# Mutating a minibinder against a Bacteroidota acylphosphatase

The target was an acylphosphatase from Bacteroidota, and the binder was a 92-residue helical miniprotein. All structures and outcomes here were computed, and none was checked by experiment.

Target: MEHINITISGRVQGVWFRKYTQTQAIKLGIKGFVKNLPDGSVYAEAEAEQPILDRFIAWCYVGSPLSSVKEVKWEQGDVQHFSAFEIR

Starting binder: SLKGLSKEEKEELFQTALGVVRKMLKEAYGEEITKKVIKKIEKLSEKQKEQFIEMVLQALRELMKLSNAPPEVRREFRKKFVEKLMKWLEQQ

Structure prediction before any mutation:
Amino acid sequence: MEHINITISGRVQGVWFRKYTQTQAIKLGIKGFVKNLPDGSVYAEAEAEQPILDRFIAWCYVGSPLSSVKEVKWEQGDVQHFSAFEIR
Amino acid sequence: SLKGLSKEEKEELFQTALGVVRKMLKEAYGEEITKKVIKKIEKLSEKQKEQFIEMVLQALRELMKLSNAPPEVRREFRKKFVEKLMKWLEQQ
């Protein structure tokens, strides 16, 4: 069980990014949340086993169909034990 | 590891990995070279596609460790990865 904090930059708001992220997370069994930040980026926290998080990160690089992802950055954090994957 | 994934899950992961590589190739080499390389990747055998997926996931793990590195360092890593990938394709 690992926890990552993810910042996704580019043209990533107003393109259904958070909804697609939630769908991917639920499909993979990932718990956490995703939200828009005031600077135009998308921020997520995700908890799962590392191989599952690797697949999720790969998806974040591609993003939603209308998005244009420029960067994906992450750092490891302490496990919070999220119960679902929410849009905030 | 790709063990335990269904055929549909492997295909979805392959398409995701292909999308990642398409972005990196466009950045480094432009549209025309990207189209040619993508066609080669799409013709890989199932076993070779699994190797391709693992290469992409490993590269992303390495790239994530560079999150605090300058943008030019991260860009150079992406370029070197797709060069390594293209050399690997020539051997298949």

The binder lay across a target helix and the neighboring strands. From its first and third helices, T16, V20, L60, L63 and M64 covered a patch formed by target A58, W59, Y61 and W74. Binder E12 and R61 made salt bridges with target K27 and D54. Along the strands, loop residue S67 hydrogen-bonded to the target W74 backbone, while R74 and R78 in the fourth helix paired with target E71.

## S67N and K84R

With S67N and K84R, the binder was predicted to bind more avidly. N67 kept the serine's hydrogen bond to target W74 and added a backbone hydrogen bond to target K73. R84, like the lysine, made no lasting contact. The loop was therefore the likelier source of the gain, though neither mutation was tested alone. This became the working design.

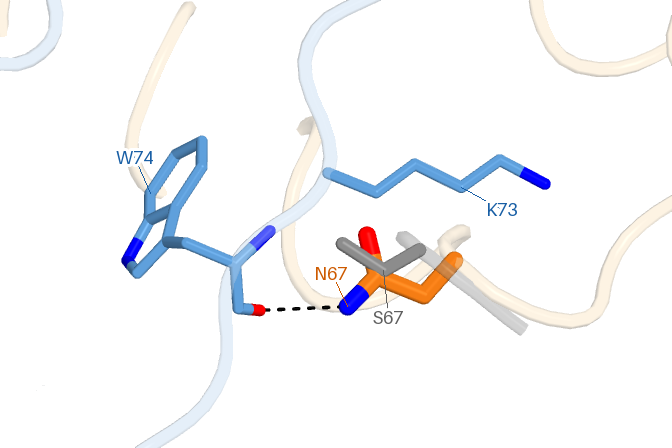
S67N beside target K73 and W74, with the old side chain gray, the new one orange and target residues blue. Only one of the repeated predictions is pictured each time, with dashes for its possible hydrogen bonds; the text goes by what most predictions agree on, which may be fewer bonds.

## R61N, L63M and R74A

For predicted binding, R61N, L63M and R74A together were highly detrimental. M63 still rested against target Y61, but N61 lost the salt bridge to target D54. A74 gave up the arginine's hold on target E71, V72 and K73, and binder R78 also let go of E71. Losing charge pairs at both sites probably contributed.

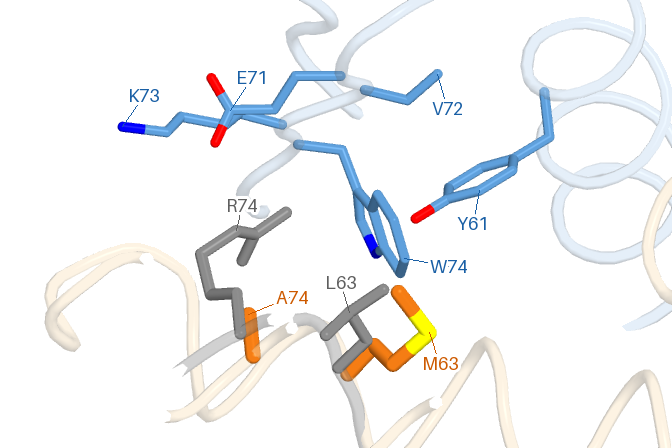
R74A and L63M with target Y61, E71, V72, K73 and W74.

## G19W, R61I and R74E

With G19W, R61I and R74E in place, predicted binding was far weaker than for the working design. No reliable pose emerged, so any explanation was a guess. The mutations put bulk where glycine had grazed target V62, removed the partner of target D54, and placed an acid where arginine had paired with target E71.

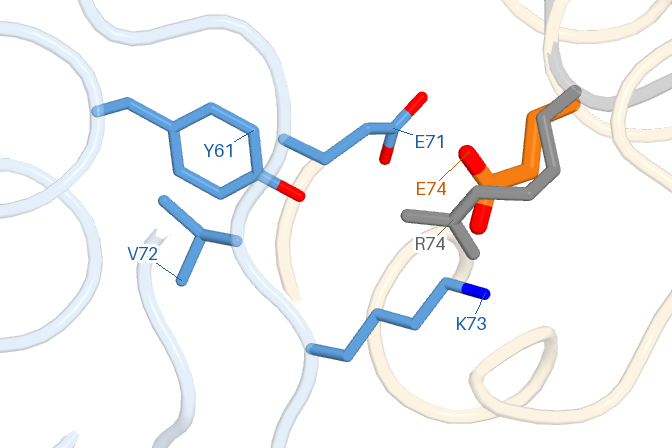
R74E, overlaid on the earlier pose, with target Y61, E71, V72 and K73.

## T16W, N67T and R78Y

The modelled interface after T16W, N67T and R78Y was much less stable, and the binder again could not be placed with confidence. The original residues had touched target A58 and W59, hydrogen-bonded to the strand, and paired with target E71, respectively. Their effects could not be separated.

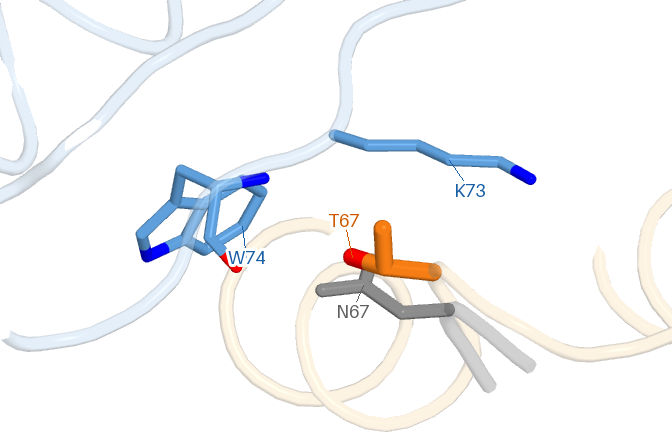
N67T, overlaid on the earlier pose, with target K73 and W74.

## L5Q, K23Y and R78Q

The L5Q, K23Y and R78Q variant was expected to be far less able to bind. Y23 stayed against target Y61 and V69, trading the lysine's hydrogen bond to the V69 backbone for one to K70. Q5 only brushed target R55, where leucine had nestled, and neutral Q78 lost the salt bridge to target E71. Those losses may have outweighed anything the tyrosine offered.

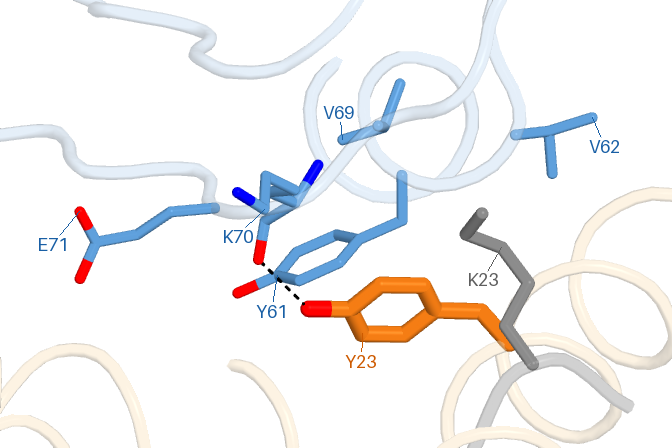
K23Y with target Y61, V62, V69, K70 and E71.

## R74Q

The binder bearing R74Q engaged the target far less tightly in the prediction. Glutamine kept neither the salt bridge to target E71 nor the hydrogen bond to the target V72 backbone. The bond from binder N67 to target K73 and the bridge from binder R78 to E71 vanished too. This suggested that the long, charged arginine anchored the whole strand-side interface, despite sitting near the positive K73.

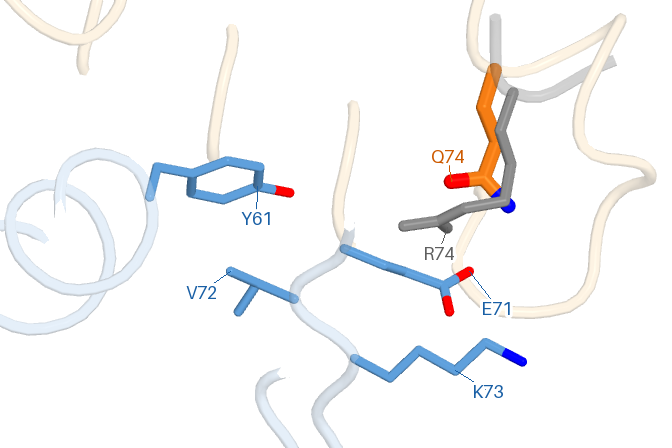
R74Q with target Y61, E71, V72 and K73.

## L63H

With L63H, the binder was expected to bind more avidly. Leucine in the third helix had simply leaned on target Y61, whereas histidine kept that contact and added a hydrogen bond. A compact polar ring plausibly suited tyrosine, which offers both an aromatic face and a hydroxyl. L63H joined the working design.

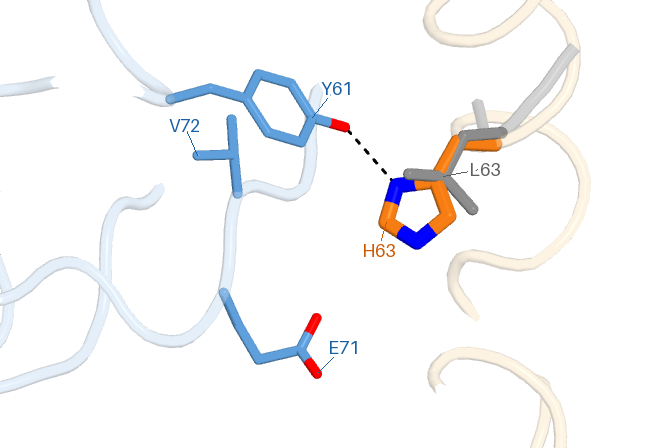
L63H with target Y61, E71 and V72.

## Y29F

As far as predicted binding went, Y29F was neutral. Neither residue at this first-helix position made lasting contact with the target, so removing the hydroxyl presumably cost nothing at the interface. Y29 stayed.

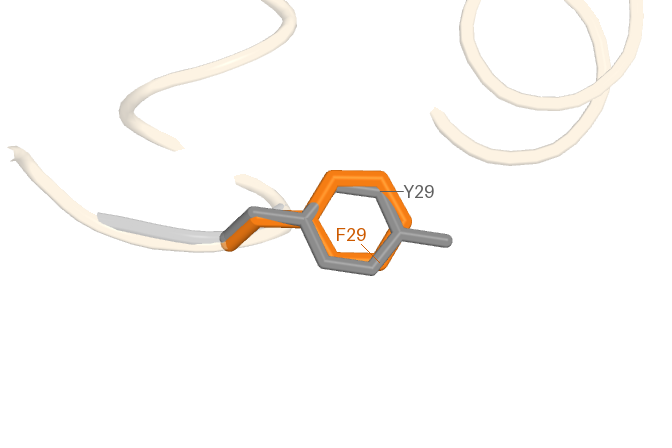
Y29F, with no target residue near enough to draw.

## L57F

With L57F in place, computed binding was far weaker. Leucine in the third helix had only skimmed target D54 and A58, while phenylalanine pressed against both and against R55. Binder M24 gained contact with target Y61, but binder T16 lost target W59. The larger ring may have shifted how the helices sat, so extra contact did not mean a better fit.

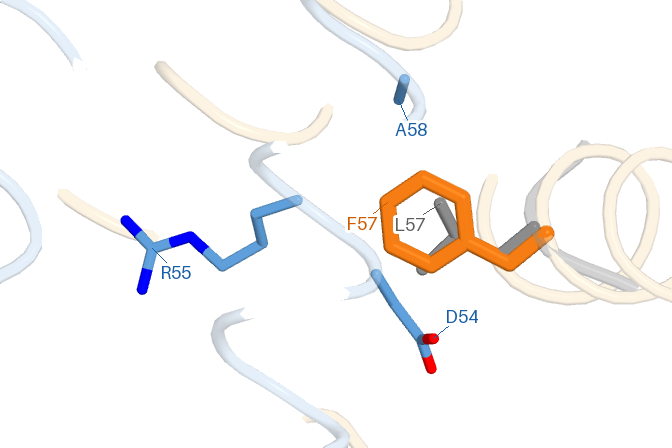
L57F with target D54, R55 and A58.

## L57F and H63V

The interface after L57F and H63V was predicted to be much less stable. F57 made the same contacts as before, and binder T16 again left target W59. The short V63 also lost touch with target Y61. Since L57F alone had fared badly, the valine's own cost was unclear.

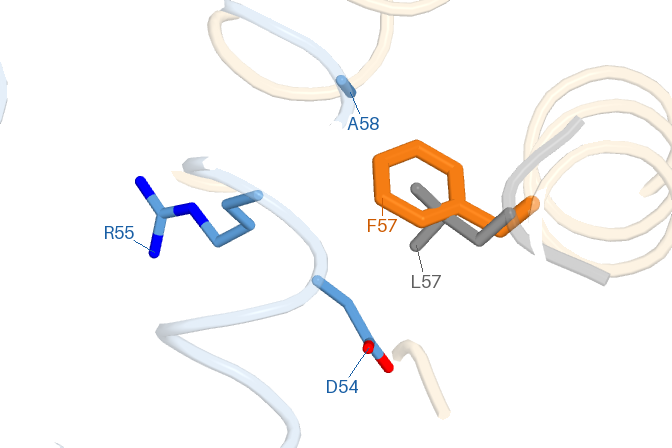
L57F in the double mutant, with target D54, R55 and A58.

## T16Y and H63I

T16Y and H63I were predicted to leave the binder far less able to bind. Y16 kept target A58 and W59 and added a hydrogen bond to target Q24, while I63 abandoned target Y61 for W74. Binder R74 lost target V72 and K73, and binder R78 lost target E71. The new bond apparently could not offset a loosened grip on the strand.

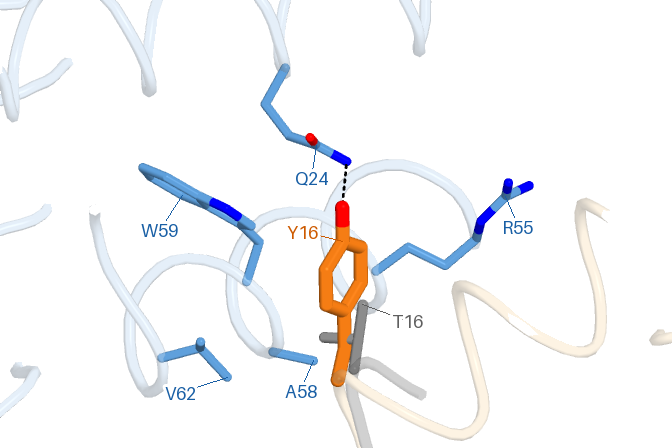
T16Y with target Q24, R55, A58, W59 and V62.

## V20Y, K23F and L57T

The binder bearing V20Y, K23F and L57T was expected to engage the target far less tightly, and it had no dependable pose. V20 and K23 had both touched target Y61, so two aromatic replacements might have crowded it. T57 also changed the residue near target D54 and A58, leaving the cause open.

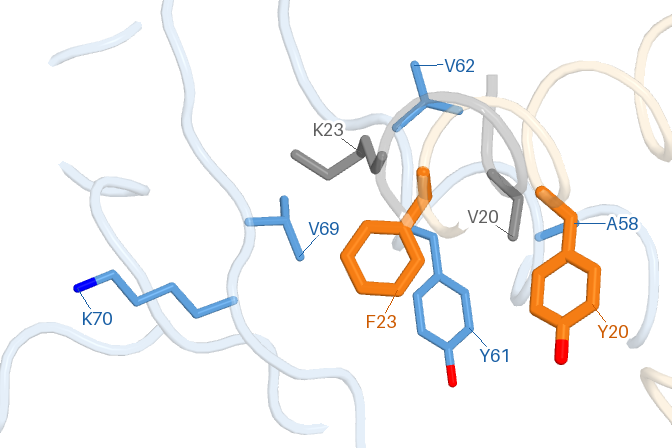
K23F and V20Y with target A58, Y61, V62, V69 and K70.

## E12H, H63L and M64I

With E12H, H63L and M64I, predicted binding was much less avid. H12 lost glutamate's salt bridge to target K27, and the restored L63 only grazed target Y61, without a hydrogen bond. I64 still met target W74, which made the lost polar interactions the likelier explanation.

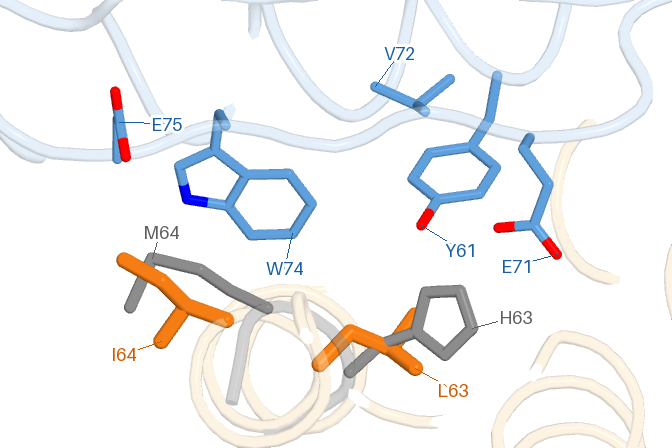
H63L and M64I with target Y61, E71, V72, W74 and E75.

## H63W, M64L and N67E

H63W, M64L and N67E were strongly detrimental to modelled binding. W63 preserved the hydrogen bond to target Y61, while L64 switched from target W74 to Y61. E67 gained a salt bridge to target K73, but dropped asparagine's hydrogen bonds and sat near the like-charged target E71. Binder R74 lost its bonds to target E71 and V72, so disruption along the strand may have mattered most.

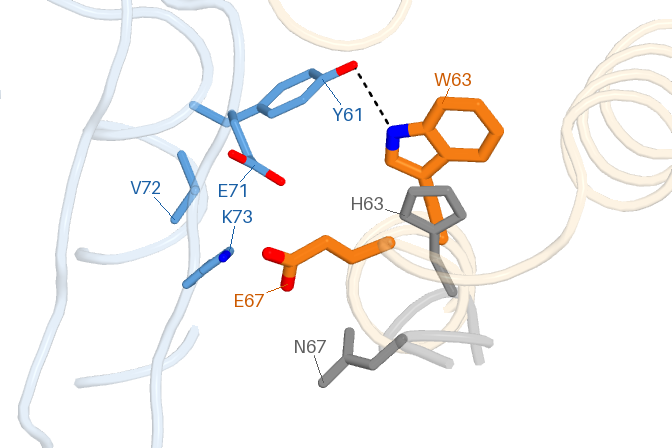
N67E and H63W with target Y61, E71, V72 and K73, the old binder overlaid on the new pose.

## V20I, M24W and M64A

With V20I, M24W and M64A in place, predicted binding was stronger. I20 kept valine's contacts with target A58 and Y61, W24 reached Y61 where methionine had made no lasting contact, and the small A64 still touched target W74. Binder E9 gained a salt bridge to target R55, while binder T16 and K23 left target W59 and Y61, respectively. Better nonpolar coverage of Y61 was a plausible cause, but no mutation was isolated. All three entered the working design.

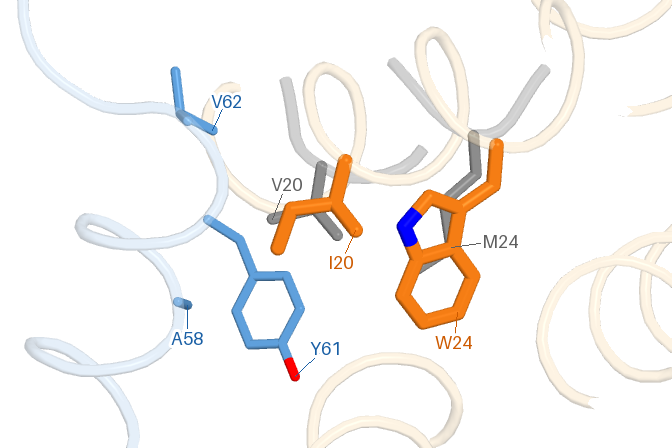
V20I and M24W with target A58, Y61 and V62.

## T16L

The modelled interface after T16L was about as stable as before. Threonine had touched only target A58, whereas leucine also reached W59 and V62, and binder K23 gained a hydrogen bond to the target Y61 backbone. The contacts did not explain the lack of benefit. T16 was kept.

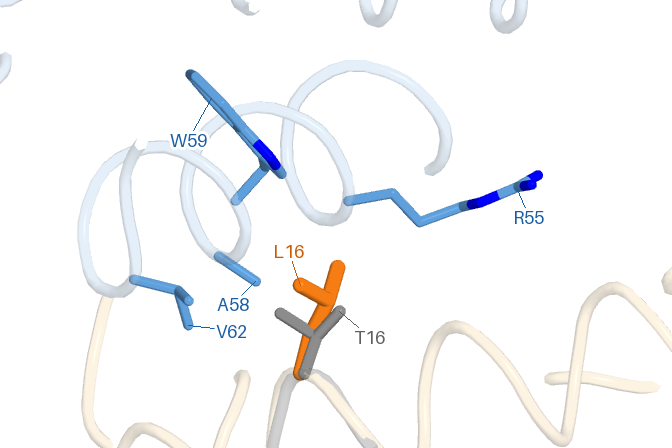
T16L with target R55, A58, W59 and V62.

## L13V

The L13V variant was expected to be about as able to bind. Valine lay against target R55 just as leucine had, suggesting that a smaller nonpolar group sufficed here. Binder R74 lost some packing against target E71, at no evident cost. L13 stayed.

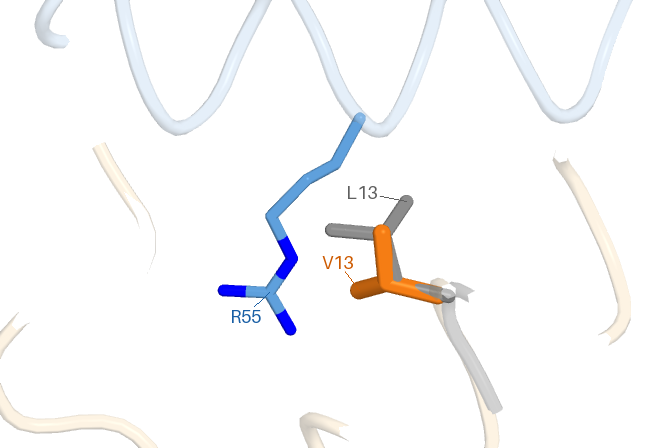
L13V with target R55.

## L57Q

The binder bearing L57Q was predicted to engage the target less tightly. Glutamine brushed target D54 and R55 instead of D54 and A58, and binder R74 lost some packing against target E71. Such small contact changes explained little, though a polar group may have fitted poorly beside the nonpolar patch. L57 stayed.

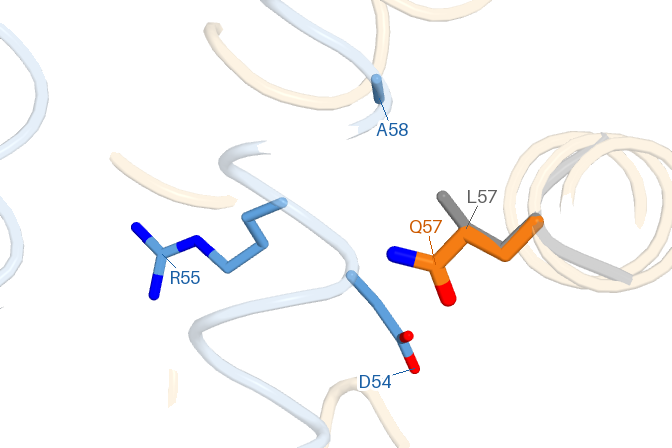
L57Q with target D54, R55 and A58.

## What the predictions favored

The best design carried V20I, M24W, L63H, M64A, S67N and K84R. It had a confidently modelled interface and was predicted to bind far better than the starting binder.

Final binder: SLKGLSKEEKEELFQTALGIVRKWLKEAYGEEITKKVIKKIEKLSEKQKEQFIEMVLQALREHAKLNNAPPEVRREFRKKFVERLMKWLEQQ

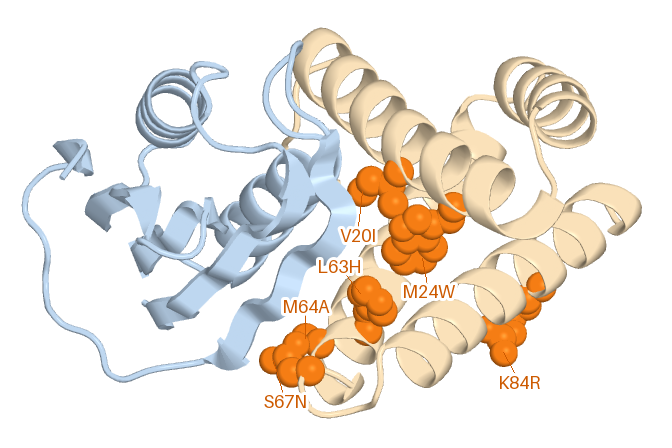
The final complex, with the target pale blue, the binder pale orange and side chains differing from the start as orange spheres.

The predictions favored nonpolar coverage of target A58 and Y61, supplied by binder I20, W24 and L60, together with a histidine at binder position 63 that hydrogen-bonded to Y61. Along the target strand, they favored arginine at binder position 74, gripping E71 and the V72 backbone, supported by binder R78 and the hydrogen bonds of N67. Binder E9, E12 and R61 supplied opposite charges for target R55, K27 and D54, although their individual worth was untested.

Binder position 13 tolerated valine, position 16 tolerated leucine, and alanine at 64 was enough to touch target W74. The clearest things to avoid were replacing binder R74 and swapping binder L57 for something bulkier or polar. Aromatics at binder positions 16, 19, 20 and 23 also appeared only in poorly predicted designs, though always alongside other mutations.